The target is a VOC domain-containing protein: MPELQRFHLAMPVHDLAAARAFYGELLGCPEGRSADHWVDFDLFGHQFVAHLDTNHPGPAGLTNEVDGDAVPVPHFGVLLTPDAWAELAERLTAAGTSFVIEPHTRFVGEVGEQSTMFLHDPSGNALEFKAFADDAQVFAH

The starting design is a 67-residue minibinder: SKEQYIAFFLEPAGNFYQAARGFERSYLENKDSKDDPELIQWYKEAAEMMYESHRIALENVEALLAS

Structure prediction before any mutation:
Amino acid sequence: MPELQRFHLAMPVHDLAAARAFYGELLGCPEGRSADHWVDFDLFGHQFVAHLDTNHPGPAGLTNEVDGDAVPVPHFGVLLTPDAWAELAERLTAAGTSFVIEPHTRFVGEVGEQSTMFLHDPSGNALEFKAFADDAQVFAH
Amino acid sequence: SKEQYIAFFLEPAGNFYQAARGFERSYLENKDSKDDPELIQWYKEAAEMMYESHRIALENVEALLAS
Repeated sequence: MPELQRFHLAMPVHDLAAARAFYGELLGCPEGRSADHWVDFDLFGHQFVAHLDTNHPGPAGLTNEVDGDAVPVPHFGVLLTPDAWAELAERLTAAGTSFVIEPHTRFVGEVGEQSTMFLHDPSGNALEFKAFADDAQVFAH
Repeated sequence: SKEQYIAFFLEPAGNFYQAARGFERSYLENKDSKDDPELIQWYKEAAEMMYESHRIALENVEALLAS
């Protein structure tokens, strides 16, 4: 596998304390730098800024339409190793997480086996966590 | 498989581009407002970050295809 680059991601949030509880506590993502209106997280190796957006309509008000007049709703796919995915799925399930797509594995025991789960953060932003059966260390460092 | 990783990165490439367009629209719609200049400037910076991540996702696909 070639060395792949990590992303630098921006996420509008309605409440920084809720973002810290979700990304920092529940997902276990380390914080980086912060200010009054934003916090950096290490999102499984990706650089991720959660920035307070006072125009945010709240989690129920988000749309997925970019061409609409609503706040952007980024859909982030994060690739994990199978072990990291399973550990996260267990933690989220034990915490009583409300999933959009519950943790599951397709093509079990077959070529193309893959695991996925899909949830919203407290501001309604969409996160997908995926793993493939290959034990691939695909990102630098 | 390599094909699974390629398919995986193509989806966020599109999502990052759409997010960048959304942030850019938010900037342009608000650039003359005095209500929250820090937030308005952040919309511009967030658009640039998401355009960069769109390019990175495509570069990852190119690296996989070349391997």

The binder lays two helices across the target's strands and loops. Helix 1 covers the nonpolar side chains of target Phe7, Phe76, Leu79 and Phe132. Helix 2 runs from target Asp53 and His51, along the strand bearing Phe7 to Pro12, to the target's N-terminus. All structures and binding effects here are computational predictions, with no experimental measurement behind them.

Substitutions are in the binder, and each mutant is built on and compared with the baseline, the best design so far.

## Mutant 1: Asn15Phe

Asn15Phe leaves predicted affinity about the same. In helix 1, Asn15 hydrogen-bonds to the side chain and backbone of target His75. Phenylalanine cannot, and instead packs against target Met11, Pro74, His75 and Phe76. The added packing may offset the lost bonds. The starting design remains the baseline.

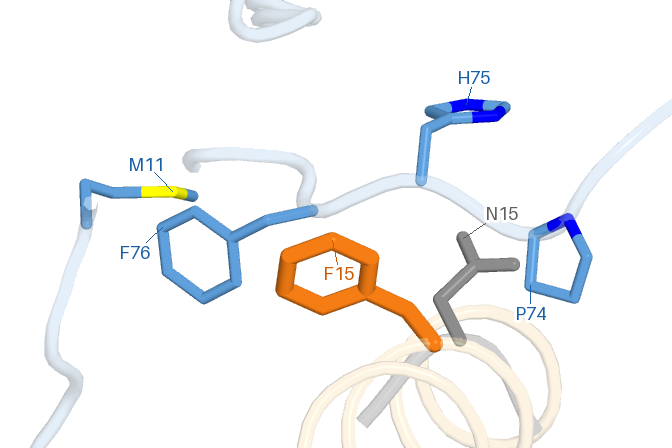
Asn15Phe beside target Met11, Pro74, His75 and Phe76, with the old side chain in gray, the new one in orange and target residues in blue. In every panel, a dashed line is a polar contact in that particular model; only those that persist from model to model count as bonds in the text.

## Mutant 2: Gln18Glu/Arg25Lys

Gln18Glu/Arg25Lys is expected to bind much like the baseline. Neither glutamine nor glutamate at position 18 holds a steady contact. Arg25, also in helix 1, only grazes target Gly68, so little is given up when lysine loses touch with it. Neither substitution is kept.

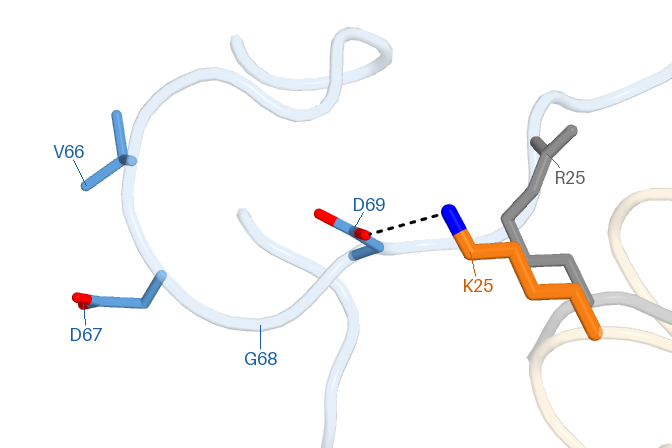
Arg25Lys near target Val66, Asp67, Gly68 and Asp69.

## Mutant 3: Asn15Thr

With Asn15Thr, predicted binding is essentially unchanged. Threonine keeps the hydrogen bond to the backbone of target His75 but gives up asparagine's other contacts with that residue, which appear dispensable. The baseline keeps Asn15.

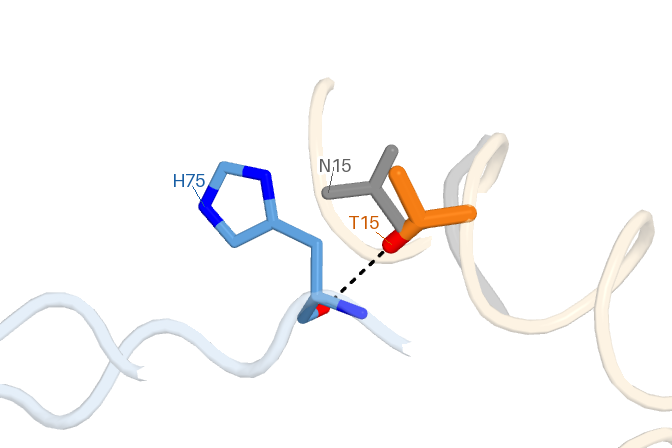
Asn15Thr beside target His75.

## Mutant 4: Leu39Ser/Ser53Phe

Leu39Ser/Ser53Phe is predicted to diminish binding sharply, and no reliable complex emerges. In baseline helix 2, Leu39 packs against target Asp53, while Ser53 sits against target Phe7 and hydrogen-bonds to the backbone of target His8. Phenylalanine would remove that bond and could crowd the strand, and serine offers less packing than leucine. Either could contribute, and both are dropped.

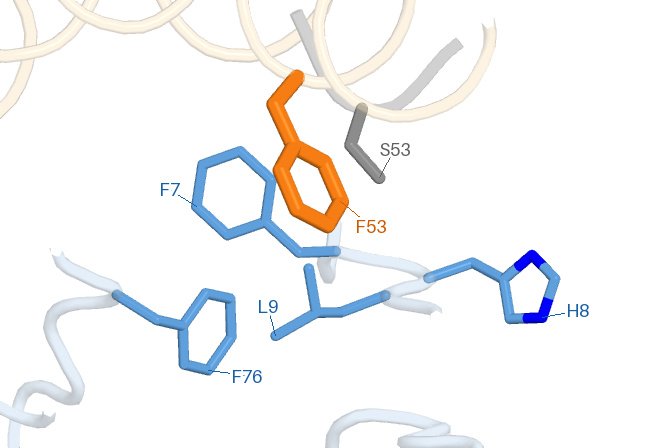
Ser53Phe with target Phe7, His8, Leu9 and Phe76.

## Mutant 5: Trp42Phe

Trp42Phe has little effect on predicted affinity. Trp42, in helix 2, packs against target Met11, Pro12 and His51. The smaller ring keeps the His51 contact and trades the others for target Ala10, so the full indole seems unnecessary. The baseline stands.

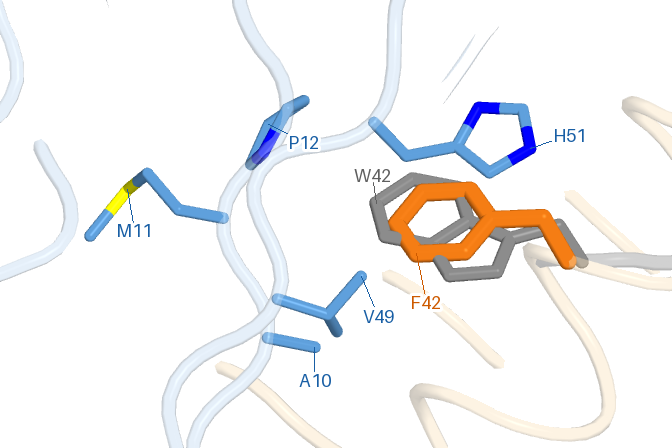
Trp42Phe among target Ala10, Met11, Pro12, Val49 and His51.

## Mutant 6: Phe23Trp/Leu64Lys

Predicted affinity decreases steeply with Phe23Trp/Leu64Lys, and the binder's placement becomes uncertain. Phe23 in helix 1 had rested on target Ala10 and Pro12, and Leu64, near the end of helix 2, on target Met1, Pro2 and Leu4. The pair adds bulk at one nonpolar contact and charge at another, and their effects cannot be separated. Both are discarded.

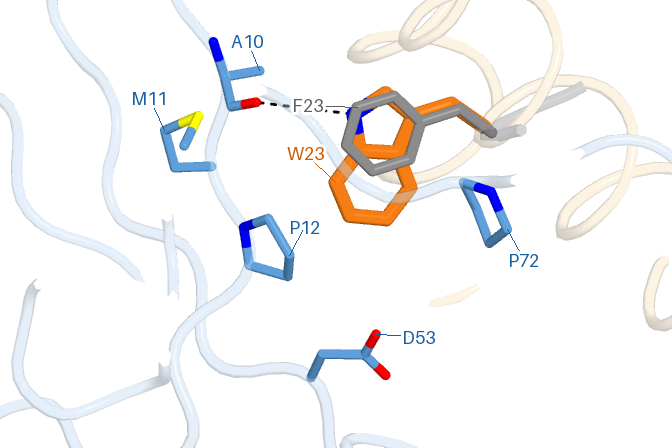
Phe23Trp near target Ala10, Met11, Pro12, Asp53 and Pro72.

## Mutant 7: Trp42Ile

Trp42Ile is expected to be a weaker binder. Isoleucine touches target His37 and His51 but loses target Met11 and Pro12, and binder Tyr43 loses its hydrogen bond to target Asn55. Since phenylalanine is tolerated, a flat ring probably suits this surface better than a short, branched chain. Trp42 stays.

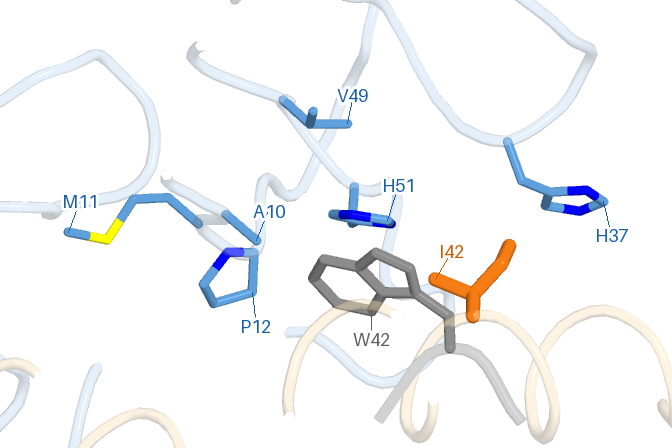
Trp42Ile with target Ala10, Met11, Pro12, His37, Val49 and His51.

## Mutant 8: Gln18Glu

On its own, Gln18Glu makes no appreciable difference to predicted binding. Position 18 has no steady target contact before or after. Binder Asn15 loses its hydrogen bond to the backbone of target His75, at no evident cost. The baseline is unchanged.

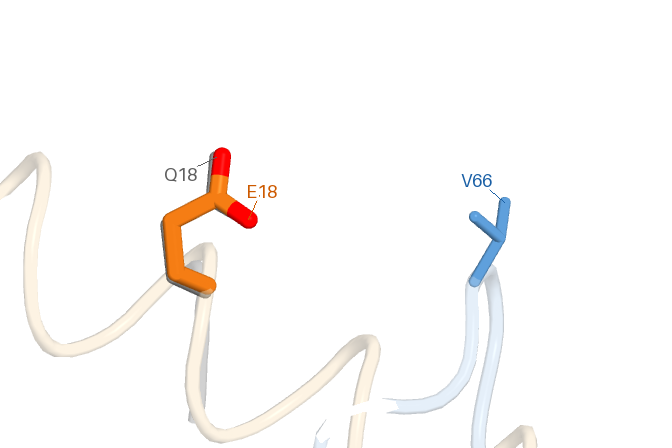
Gln18Glu near target Val66.

## Mutant 9: Phe16Tyr

Predicted affinity holds level with Phe16Tyr. Both rings pack from helix 1 against target Phe7, Leu9 and Phe76. The hydroxyl seems to fit but finds no hydrogen-bond partner on the target, and it is not adopted.

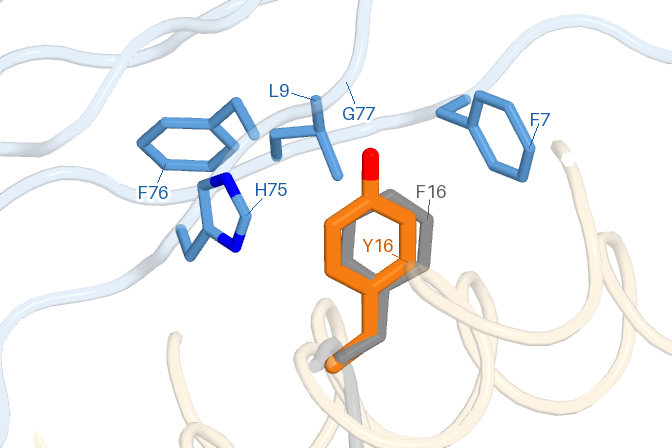
Phe16Tyr against target Phe7, Leu9 and Phe76.

## Mutant 10: Asn60Thr

Asn60Thr is predicted to diminish binding. Asn60, in helix 2, packs on target Leu4 and hydrogen-bonds to the backbone of target Gln5. Threonine loses both contacts and touches target Phe139 instead, while binder Glu59 also loses its bond to target Gln5. Asparagine's amide probably helps anchor the target's N-terminal loop, and it is retained.

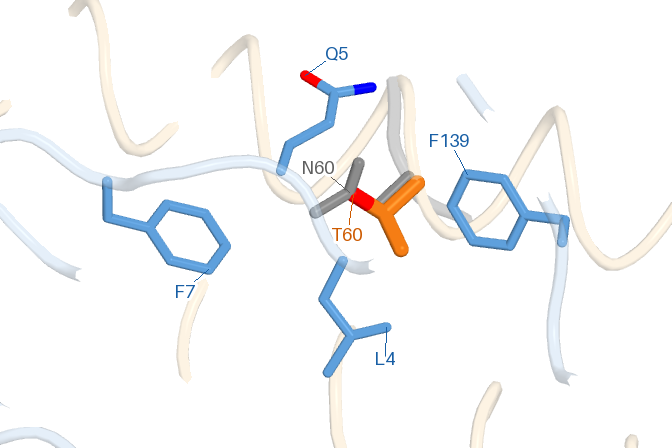
Asn60Thr with target Leu4, Gln5, Phe7 and Phe139.

## Mutant 11: Leu64Glu

Leu64Glu is expected to be a far weaker binder, with no dependable binding mode. Leucine covers target Met1, Pro2 and Leu4, whose nonpolar side chains offer a carboxylate little compensation for leaving water. This substitution suffices for a large predicted loss, which suggests that lysine here may also have hurt mutant 6. Leu64 remains.

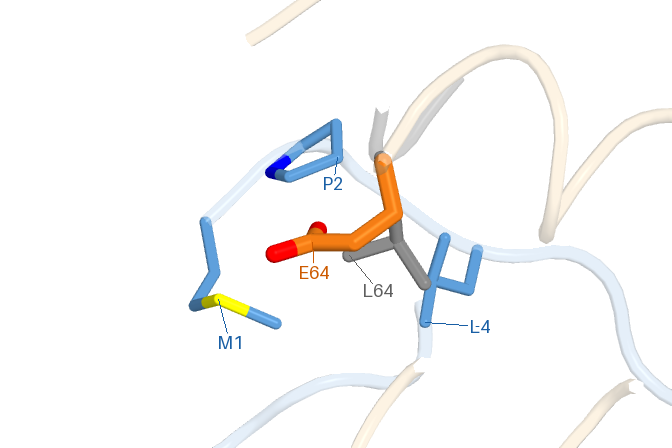
Leu64Glu, laid onto the earlier design's pose, beside target Met1, Pro2 and Leu4.

## Mutant 12: Leu39His

With Leu39His, predicted affinity decreases. Histidine keeps leucine's packing on target Asp53 and adds a hydrogen bond to it. However, binder Phe23 loses target Ala10, binder Trp42 loses target Met11, and binder Glu38 no longer bonds to target His37. The new bond apparently does not repay these shifts, and Leu39 is kept.

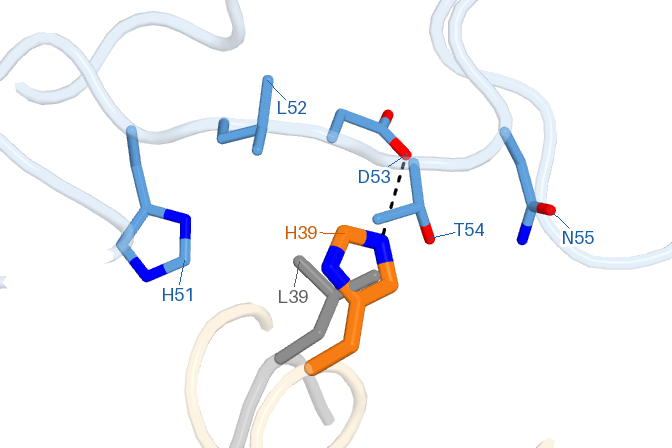
Leu39His beside target His51, Leu52, Asp53, Thr54 and Asn55.

## Mutant 13: Phe8His

Phe8His is predicted to boost binding. In helix 1, Phe8 packs against target Gly77, Val78, Leu79, Lys130 and Phe132. Histidine keeps all but Val78 and adds a hydrogen bond to target Lys130, while binder Tyr5 gains one to target Asp135. A ring that both packs and accepts a hydrogen bond plausibly suits a nonpolar patch bordered by lysine. This mutant becomes the baseline.

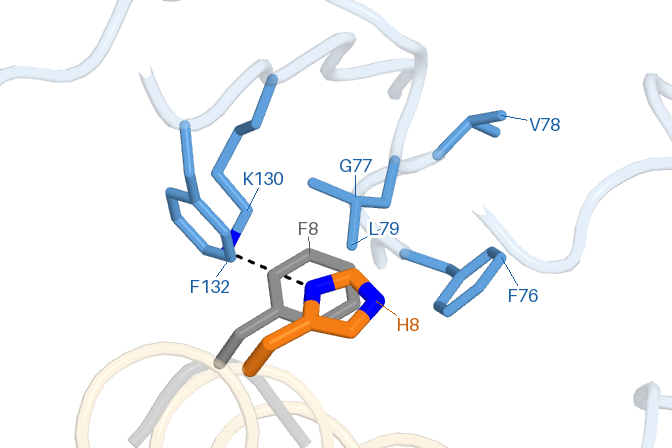
Phe8His among target Gly77, Val78, Leu79, Lys130 and Phe132.

## Mutant 14: Pro12Met

Predicted affinity increases with Pro12Met. Binder Pro12 touches only target Phe76, whereas methionine also reaches target Gly77. Binder Glu11 gains a hydrogen bond to target His75, and the backbone of binder Ser1 gains one to target Asp134. The longer side chain may fill the space better, and replacing proline restores a backbone NH within helix 1, which may steady it. The baseline now carries Phe8His/Pro12Met.

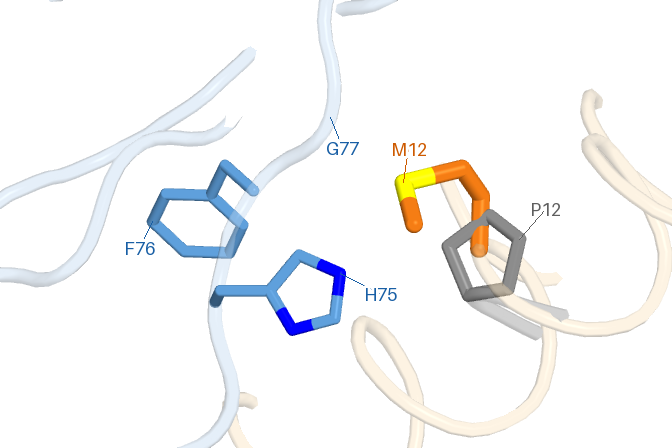
Pro12Met beside target His75, Phe76 and Gly77.

## Mutant 15: Phe9Tyr/Trp42Ile

Phe9Tyr/Trp42Ile is expected to be a much weaker binder. Tyrosine in helix 1 keeps phenylalanine's packing on target Leu4 and Phe7. Isoleucine retains target His51 but loses target Met11 and Pro12, and binder Tyr43 again loses its bond to target Asn55. Mutant 7 makes isoleucine the likely liability, although the contacts do not explain the larger drop here. The pair is rejected.

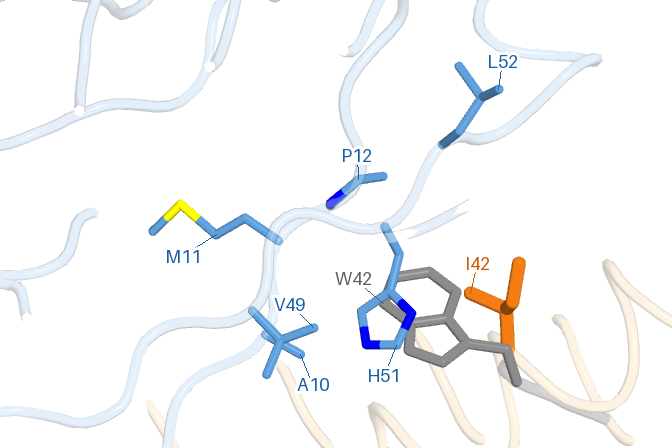
Trp42Ile with target Ala10, Met11, Pro12, Val49, His51 and Leu52.

## Mutant 16: Glu59Gln

Glu59Gln leaves predicted binding about where it was. Both side chains hydrogen-bond from helix 2 to target Gln5, so this contact does not seem to need a charge. The baseline keeps Glu59.

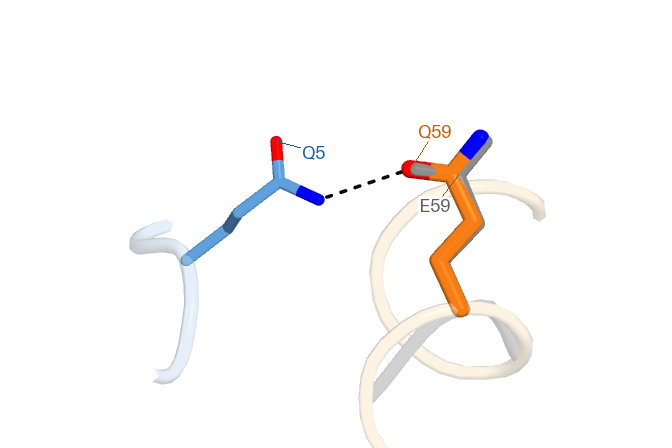
Glu59Gln beside target Gln5.

## Mutant 17: Phe9Tyr/Asn15Phe

Phe9Tyr/Asn15Phe is expected to be a stronger binder. Tyr9 preserves the packing on target Leu4 and Phe7. Phe15 gives up asparagine's hydrogen bond to the backbone of target His75 and packs across target Pro74, His75 and Phe76, while binder Met12 now reaches target Phe7. A more continuous nonpolar face may be responsible. Still, Asn15Phe was neutral in the starting design and Phe9Tyr has not been tried alone, so neither can take the credit. Both join the baseline.

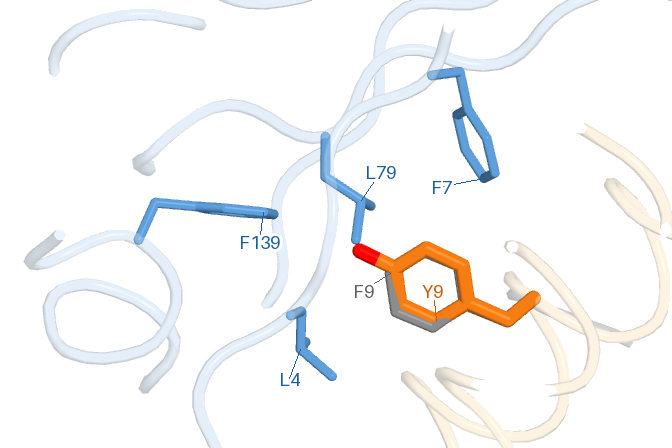
Phe9Tyr near target Leu4, Phe7, Leu79 and Phe139.

## Mutant 18: Phe15Arg/Asn60Asp

Phe15Arg/Asn60Asp is predicted to diminish binding greatly, leaving no well-defined complex. Arginine puts a charge where Phe15 packed on target Pro74, His75 and Phe76. Aspartate lacks the amide NH2 that lets Asn60 donate a hydrogen bond, which could break the link to the backbone of target Gln5. Either might be responsible, and neither is carried forward.

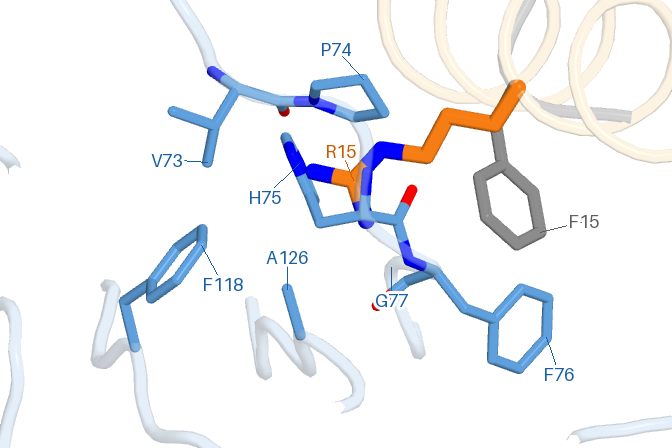
Phe15Arg, laid onto the earlier design's pose, near target Val73, Pro74, His75, Phe76 and Gly77.

## Mutant 19: Trp42Tyr/Asn60Gln

For Trp42Tyr/Asn60Gln, predicted affinity decreases. Tyrosine keeps target His51 but loses tryptophan's contacts with target Ala10 and Pro12. The longer glutamine still touches target Gln5, yet loses the bond to its backbone and the packing on target Leu4. Binder Tyr9 picks up a bond to that backbone, apparently without making up the deficit. The loss cannot be assigned to one substitution, and the baseline stands.

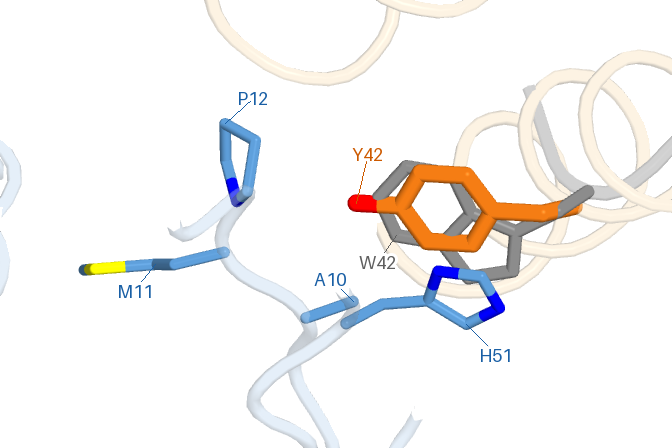
Trp42Tyr with target Ala10, Met11, Pro12 and His51.

## The best design

Mutant 17 is the best overall, carrying Phe8His/Phe9Tyr/Pro12Met/Asn15Phe: SKEQYIAHYLEMAGFFYQAARGFERSYLENKDSKDDPELIQWYKEAAEMMYESHRIALENVEALLAS

It is expected to be a far stronger binder than the starting design, and its interface is modelled with confidence. All four substitutions lie in helix 1.

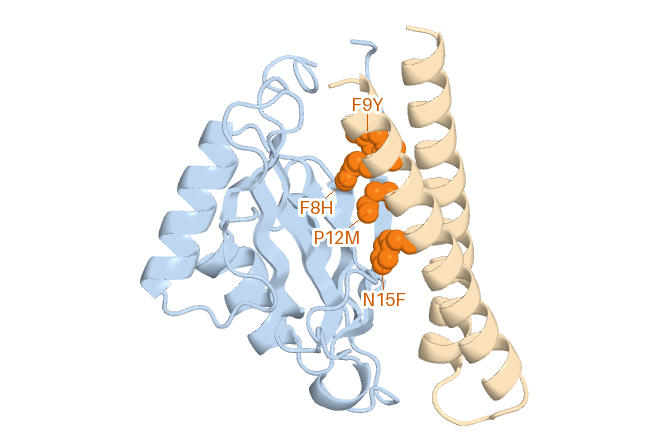
The final complex, with the target in pale blue, the binder in pale orange and the side chains that differ from the start as orange spheres.

## What the predictions favor

On helix 1, the predictions favor a largely aromatic and nonpolar face with a polar partner for target Lys130. Histidine at binder position 8 supplies both ring and hydrogen bond, and methionine is preferred to proline at 12, over target Phe76 and Gly77. Position 16 accepts phenylalanine or tyrosine against target Phe7, Leu9 and Phe76. Tyr9 and Phe15 are supported only as a pair, while position 18 is indifferent to glutamine or glutamate. Binder Tyr5, Tyr43 and Met49 also contact the target extensively but are untested.

On helix 2, the predictions favor tryptophan or phenylalanine at 42 against target His51, and leucine over histidine at 39. Along the target's N-terminal loop, they favor asparagine at 60 for the backbone bond to target Gln5, glutamate or glutamine at 59, and leucine at 64 over target Met1, Pro2 and Leu4.

The clearest things to avoid are glutamate at 64, isoleucine at 42 and threonine at 60. Bulk at 23 or 53, serine at 39, lysine at 64, arginine at 15, tyrosine at 42, and aspartate or glutamine at 60 also deserve caution, although their predicted losses come only from double mutants.